A binder for this site on the DUF1876 domain-containing protein from Nonomuraea had to meet several kinds of chemistry at once. A strand and its adjoining loop offered backbone groups for hydrogen bonding, while the neighbouring helical surface mixed small hydrophobic patches with basic and acidic side chains. Covering such polar groups costs them their water, so a binder generally has to supply partners in return.

Target sequence: MEYKQWNIQIWISEDDEDAVTTATAVLFTADGKRHESVAHARRNPTDRPVPGIGDELAAGRALSNLASKLIEDGADDVAQLAGTA

Starting binder sequence: SKVEKKFNLLKQLTQLELQAVILDANSGYYPMDPEEKKTQMENIIRRNMKLAKVLYIMLKKEAEKKGESVEEVDEEFEMIMEYLQGLYEEVSQ

Backbone model:
């Protein structure tokens, strides 16, 4: 039985002055490839701040984009393999 | 037809995924900047173009294996790719 481990790191930066949370999601695959996605959550300045909501939204948006990029790469690879048959 | 239904399902899923991004982007508390909304929508459309190609290859091989014409598969694939490309160009403006 063989195991592979992939790691996703999410870096969150909060800018209280602009009411913006930035999330950077980075995936490192076992074969050395690196995939990155950056996303933001900007609160309207007139809305009451609630701790953590920006973190959740920015991180979720970044992870959604990263998942889409992985599927796109996988679909490209499947199409190339089928085309050589 | 079975081929038409499968490509139409991918078309419907694309429409729903884009609507979900629009709802998120236009939320009253944490809207997206227009450029970020554009990028997320482009990623969905581009991904689904690639999935349409995989579906096309699979259905074409199935038809060939059965000795059936691939004309319907070719036609449906062209239609969904034209639709997706049109969406991509509209979003990217």
């Amino acid at each position: 039985m063989e195991y592979k481990q992939w790691n996703i790191q999410i870096w969150i930066s909060e800018d209280d002055e602009d009411a913006v949370t930035t999330a950077t999601a980075v995936l490192f695959t076992a074969d050395g490839k690196r995939h990155e996605s950056v996303a933001h959550a900007r609160r309207n300045p007139t809305d009451r701040p609630v701790p953590g909501i920006g973190d959740e939204l920015a991180a979720g948006r970044a992870l959604s984009n990263l998942a889409s990029k992985l599927i796109e790469d996988g679909a490209d690879d499947v199409a190339q393999l089928a085309g050589t048959a | 037809s079975k081929v038409e239904k499968k490509f139409n399902l991918l078309k419907q899923l694309t429409q729903l995924e884009l609507q979900a991004v629009i709802l998120d982007a236009n939320s009253g508390y944490y809207p997206m900047d227009p450029e970020e909304k554009k990028t997320q929508m482009e990623n969905i459309i581009r991904r689904n173009m690639k999935l349409a190609k995989v579906l096309y290859i699979m259905l074409k091989k199935e038809a060939e294996k059965k000795g059936e014409s691939v004309e319907e598969v070719d036609e449906e694939f062209e239609m969904i790719m034209e639709y997706l490309q049109g969406l991509y160009e509209e979003v990217s403006q």

The binder approached mainly through its second helix and the loop before it. All structures and binding effects described here were computed, and none was measured. Each candidate was compared with the parent sequence, meaning the best design up to that point.

## Candidate 1: Y29G/P31A

Predicted binding was improved by Y29G/P31A. Binder Tyr29 had rested against target Asp47 and made a backbone hydrogen bond with target Asn44, whereas glycine only grazed that loop. Binder Ala31, which has the amide hydrogen that proline lacks, formed a backbone hydrogen bond with target Arg42. Either that bond or a freer loop might explain the gain. Both edits were carried forward.

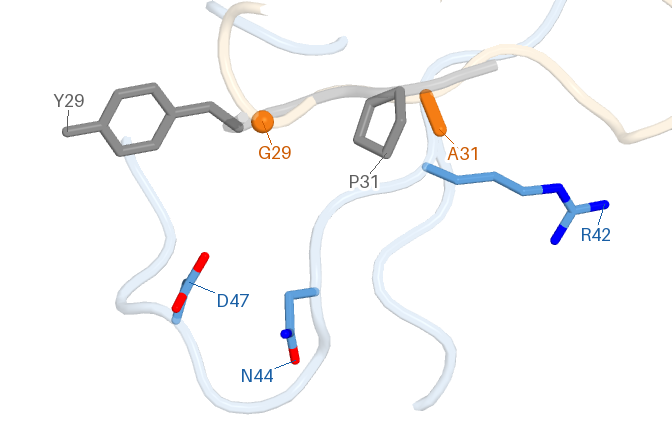
Y29G/P31A beside target Arg42, Asn44 and Asp47, with old side chains in gray, new ones in orange and target residues in blue. The close-ups each come from a single predicted structure, whose polar contacts are dashed; the discussion ignores those that don't recur across predictions.

## Candidate 2: N43A/K50H

The N43A/K50H candidate was predicted to bind far worse and was dropped. Binder Asn43 had hydrogen-bonded to target Asn65, and binder Lys50 had lain against target Ala75 while forming a salt bridge with Asp76. No reliable placement of the edited binder emerged. Alanine has no polar side chain and histidine is mostly neutral, so either edit could have removed a useful pairing.

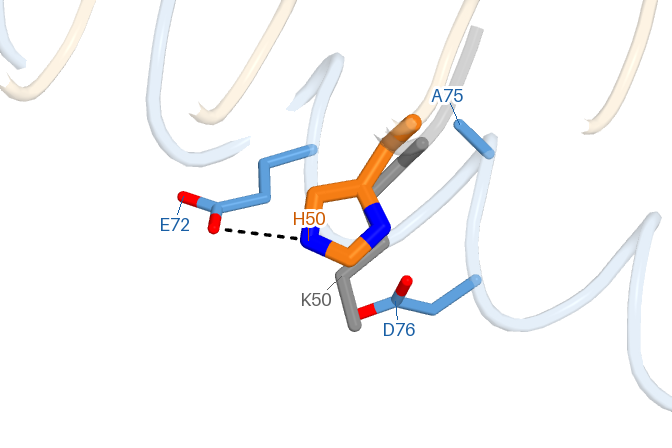
K50H with target Glu72, Ala75 and Asp76.

## Candidate 3: G29W

G29W was expected to hurt binding. Tryptophan restored the backbone bond to target Asn44 and the contact with target Asp47, but other contacts disappeared, including that of binder Asp33 with target His40. A bulky ring here may have shifted the binder's seating. The parent sequence kept glycine.

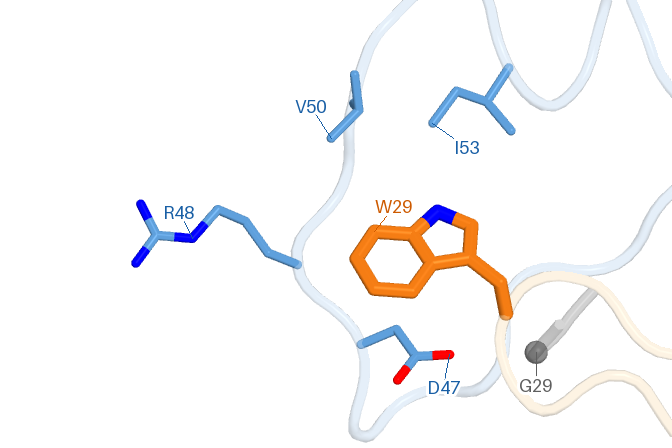
G29W near target Asp47, Arg48, Val50 and Ile53.

## Candidate 4: E36D/R47K

With E36D/R47K, the design was predicted to bind better. Binder Asp36 kept glutamate's hydrogen bonds to the backbone and side chain of target His40, and now packed against that residue as well as Ala39. Binder Lys47 still lay along target Ser68, Ile71 and Glu72, although arginine's hydrogen bond to the serine was gone. The shorter acid may have fitted the strand more snugly, but the edits were not tested apart. Both entered the parent sequence.

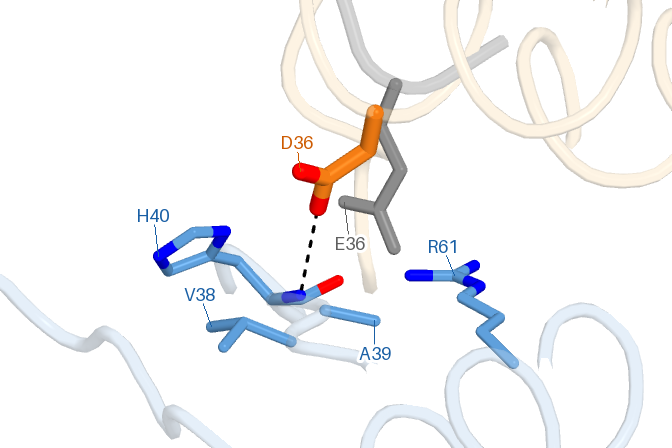
E36D with target Val38, Ala39, His40 and Arg61.

## Candidate 5: G29N

G29N left predicted binding about unchanged. In the current parent sequence, Gly29 already made a backbone hydrogen bond with target Asn44. Asparagine kept it and added contact with target Asp47, apparently to little benefit, so glycine stayed.

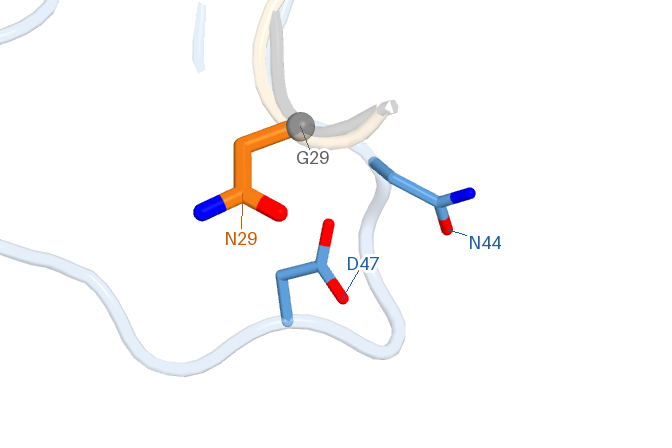
G29N beside target Asn44 and Asp47.

## Candidate 6: A31P/K53T

A31P/K53T was expected to make little difference and was not adopted. Binder Pro31 touched target Asn44 but gave up alanine's backbone hydrogen bonds to target Arg42 and Arg61. Binder Thr53 scarcely reached target Ala79, against which lysine had packed. These losses did not explain the neutral result, and they cautioned against crediting the first candidate's gain to P31A alone.

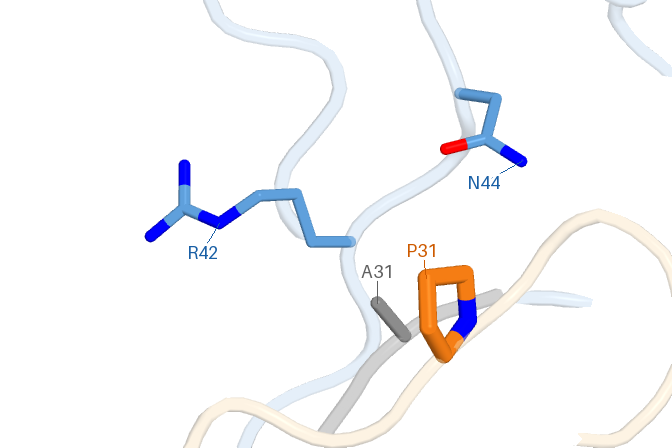
A31P beside target Arg42 and Asn44.

## Candidate 7: G29E/Y30I

Predicted binding was sharply reduced by G29E/Y30I. The ring of binder Tyr30 had spanned target Ala41, Arg43, Ile53, Gly54 and Leu57, while its backbone bonded to target Arg61. Isoleucine reached only Ala41, Ile53 and Leu57 of that patch. Binder Glu29 also brought a negative charge close to target Asp47. Poorer filling and charge repulsion were both plausible causes, and neither edit was kept.

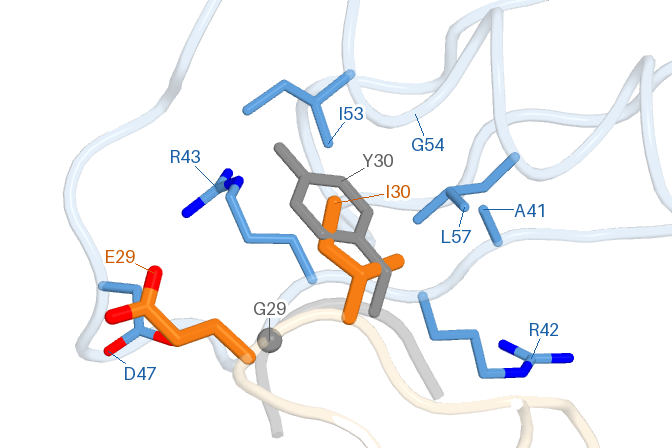
G29E/Y30I among target Ala41, Arg42, Arg43, Asp47, Ile53, Gly54 and Leu57.

## Candidate 8: D33A/K50M

The D33A/K50M candidate was predicted to bind worse. Binder Ala33 still touched target His40 but lost aspartate's hydrogen bond to it and the salt bridge with target Arg42. Binder Met50 stayed against target Ala75 and Asp76, with no charge to pair with the acid. The cost could have arisen at either position, and the parent sequence stood.

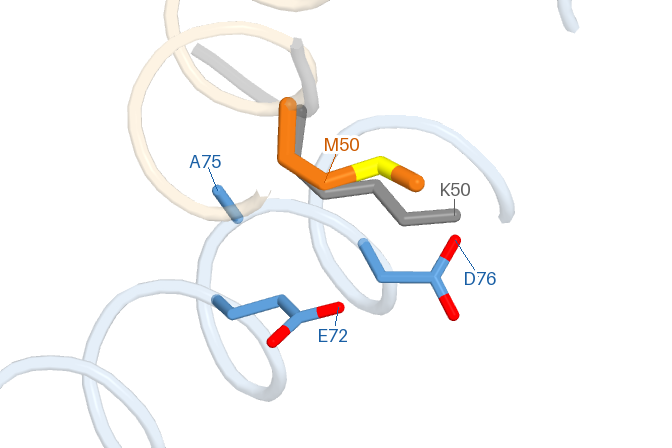
K50M with target Glu72, Ala75 and Asp76.

## Candidate 9: D33L

D33L was expected to help binding and was carried forward. Leucine packed against target His40 and Arg42 without the hydrogen bond and salt bridge that aspartate had made. A histidine ring and an arginine stem both offer nonpolar surface, and covering it may have been worth more than polar bonds that compete with water. Binder position 33 evidently did not need a charge, which cast some suspicion on K50M in the preceding candidate.

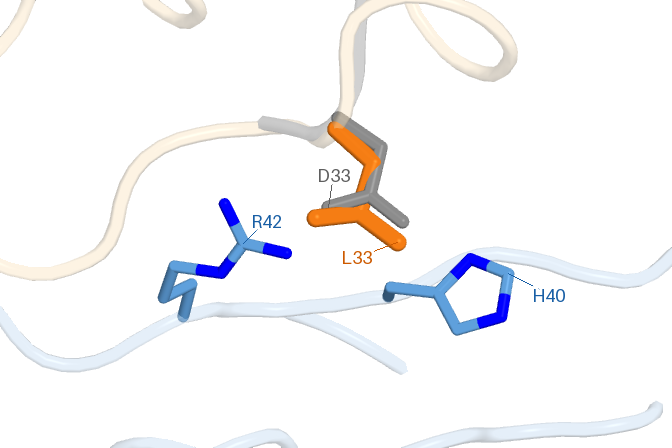
D33L beside target His40 and Arg42.

## Candidate 10: G29N

On the new parent sequence, G29N left predicted binding essentially level. Asparagine retained glycine's backbone bond with target Asn44 and this time hydrogen-bonded to target Asp47. The extra bond may only have replaced one to water. The edit was not kept.

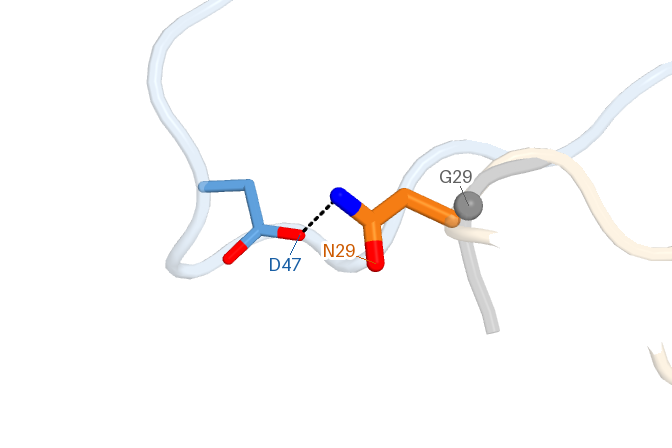
G29N beside target Asp47.

## Candidate 11: L33D/K47A

L33D/K47A was expected to hurt binding greatly, and the pair was discarded. Binder Asp33 recovered its polar bonds to target His40 and Arg42, reversing an edit that had been favorable. Binder Ala47 still touched target Ile71 and Glu72 but no longer reached Ser68. The drop seemed larger than the reversal alone would explain, suggesting that the long side chain at binder position 47 also contributed.

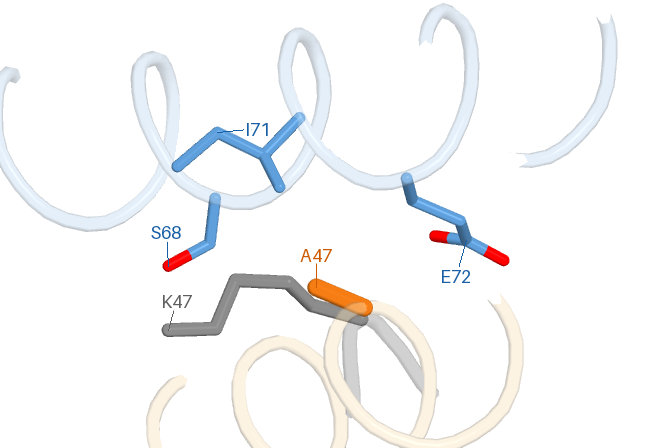
K47A with target Ser68, Ile71 and Glu72.

## Candidate 12: A31S/M49L

With A31S/M49L, predicted binding was reduced. Binder Ser31 kept the backbone bond with target Arg42 and added one from its own backbone to target Arg61. Neither methionine nor leucine at binder position 49 touched the target consistently. The contacts did not account for the decline, and both edits were left behind.

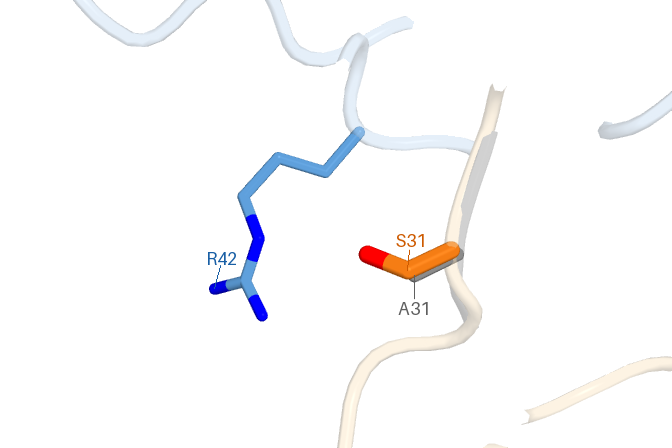
A31S beside target Arg42.

## Candidate 13: A31S/D36M

The A31S/D36M candidate was predicted to bind much worse and was set aside. Binder Ser31 gained hydrogen bonds to target Arg42 and Arg61. Binder Met36, however, touched only target Ala39, losing all of aspartate's bonds and packing with target His40. That loss was a likely cause, since methionine is a poor hydrogen-bond partner, although serine may have shared the blame.

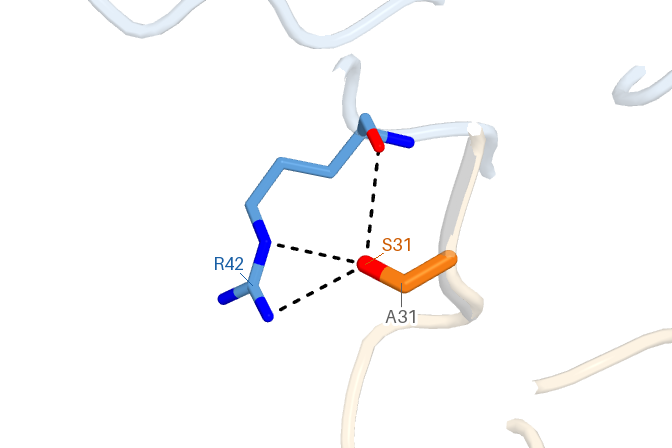
A31S with target Arg42.

## Candidate 14: I57L

I57L was expected neither to help nor to hurt appreciably. Leucine covered target Ala79 and Ala82 as isoleucine had, suggesting that this small nonpolar patch tolerated either branching pattern. The parent sequence retained isoleucine.

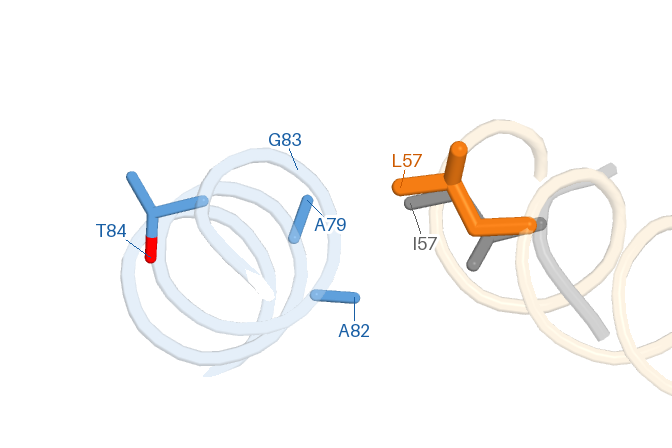
I57L near target Ala79, Ala82, Gly83 and Thr84.

## Candidate 15: G29N/Q40S

Predicted binding was improved with G29N/Q40S. Binder Gln40 had hydrogen-bonded to target Ser64 and leaned on Asn65, whereas the shorter serine bonded directly to that asparagine. Binder Asn29 only brushed the target, without glycine's backbone bond to target Asn44. Because G29N alone had been neutral on this same parent sequence, Q40S was the likelier source of the gain, though the two could have cooperated. Both were carried forward.

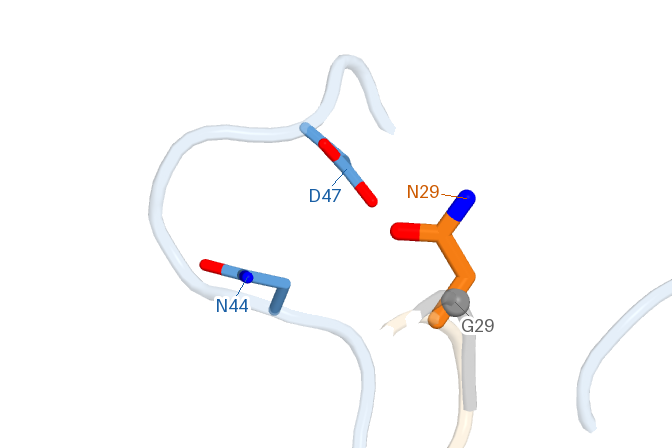
G29N near target Asn44 and Asp47.

## Candidate 16: D36T/K47Y

D36T/K47Y greatly reduced predicted binding and was not adopted. Binder Asp36 had bonded to target His40, and binder Lys47 had lain against target Ser68 and Ile71. The edited complex was too uncertain for its contacts to be read. Threonine may have been unable to replace the carboxylate, or tyrosine may have fitted poorly against the helix.

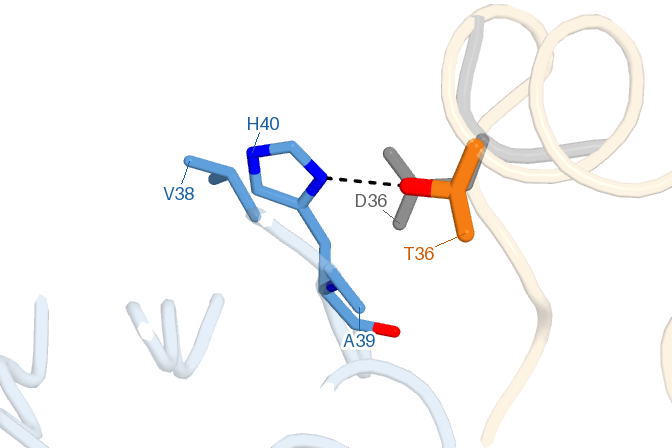
D36T with target Val38, Ala39 and His40.

## Candidate 17: N43S/K50I

With N43S/K50I, the design was predicted to bind far worse, so the parent sequence stood. Binder Asn43 had by now only skimmed the target, while binder Lys50 had packed along target Glu72, Ala75 and Asp76 and formed a salt bridge with the last. Losing the lysine was the more obvious explanation, but no dependable bound arrangement was obtained, and a role for the asparagine could not be excluded.

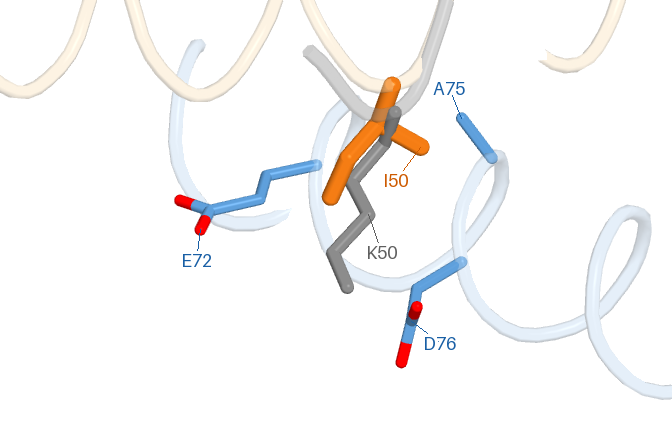
K50I with target Glu72, Ala75 and Asp76.

## Candidate 18: N29V/L33D

N29V/L33D was expected to hurt binding. Binder Val29 made the backbone bond with target Asn44 and packed against target Asp47, both of which asparagine had hardly touched. Binder Asp33 exchanged leucine's packing on target Arg42 for a salt bridge. The result agreed with the earlier preference for leucine, leaving valine's own effect unknown. Neither edit was kept.

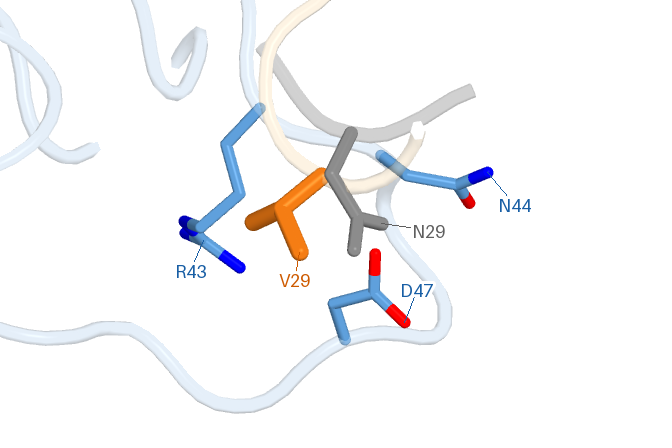
N29V near target Arg43, Asn44 and Asp47.

## Candidate 19: D24G/D36L

Predicted binding was severely reduced by D24G/D36L, and the pair was dropped. Binder Asp24 had formed a salt bridge with target Arg61, and binder Asp36 had hydrogen-bonded to target His40. The edited binder could not be positioned with confidence. Neither new side chain could supply those bonds, and glycine may also have loosened the binder's first helix.

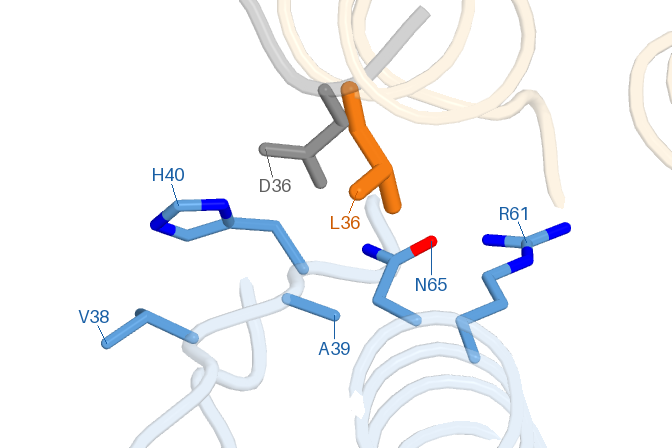
D36L among target Val38, Ala39, His40, Arg61 and Asn65.

## The resulting design

Candidate 15 was the best overall and was predicted to bind far better than the starting design, with a confidently modelled interface. Its net edits were Y29N/P31A/D33L/E36D/Q40S/R47K.

Final binder sequence: SKVEKKFNLLKQLTQLELQAVILDANSGNYAMLPEDKKTSMENIIRKNMKLAKVLYIMLKKEAEKKGESVEEVDEEFEMIMEYLQGLYEEVSQ

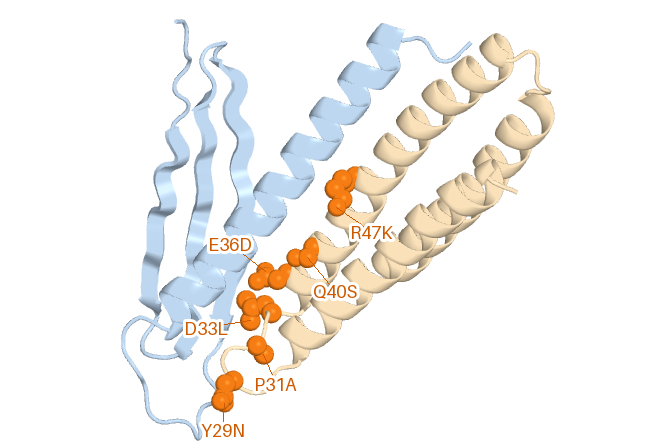
The final complex, with the target in pale blue, the binder in pale orange and side chains that differ from the start as orange spheres.

## What the predictions favored

Around the target's strand, the predictions favored an aromatic residue, binder Tyr30, across the patch formed by target Ala41, Ile53 and Leu57. They also favored nonpolar binder Leu33 over target His40 and Arg42, and a short acid, binder Asp36, hydrogen-bonded to that histidine. Binder Ala31 paired its backbone with target Arg42, and binder Asp24 met the charge of target Arg61.

Along the target's helix, the favored binder offered small, polar Ser40 to target Asn65, long Lys47 to target Ser68 and Ile71, and positive Lys50 to target Asp76. Binder Arg46 paired with target Glu72, and binder Leu51 and Val54 covered nonpolar surface around target Ala75, though these three were never edited. Either isoleucine or leucine served at binder position 57.

The predictions disfavored aspartate at binder position 33 and tryptophan at 29, where added contacts brought no evident benefit. Candidates also fared worse whenever they removed the binder's acid at 24 or 36, ring at 30, asparagine at 43, or positive side chain at 47 or 50. Those changes always came paired with another edit, so each warning remained an inference.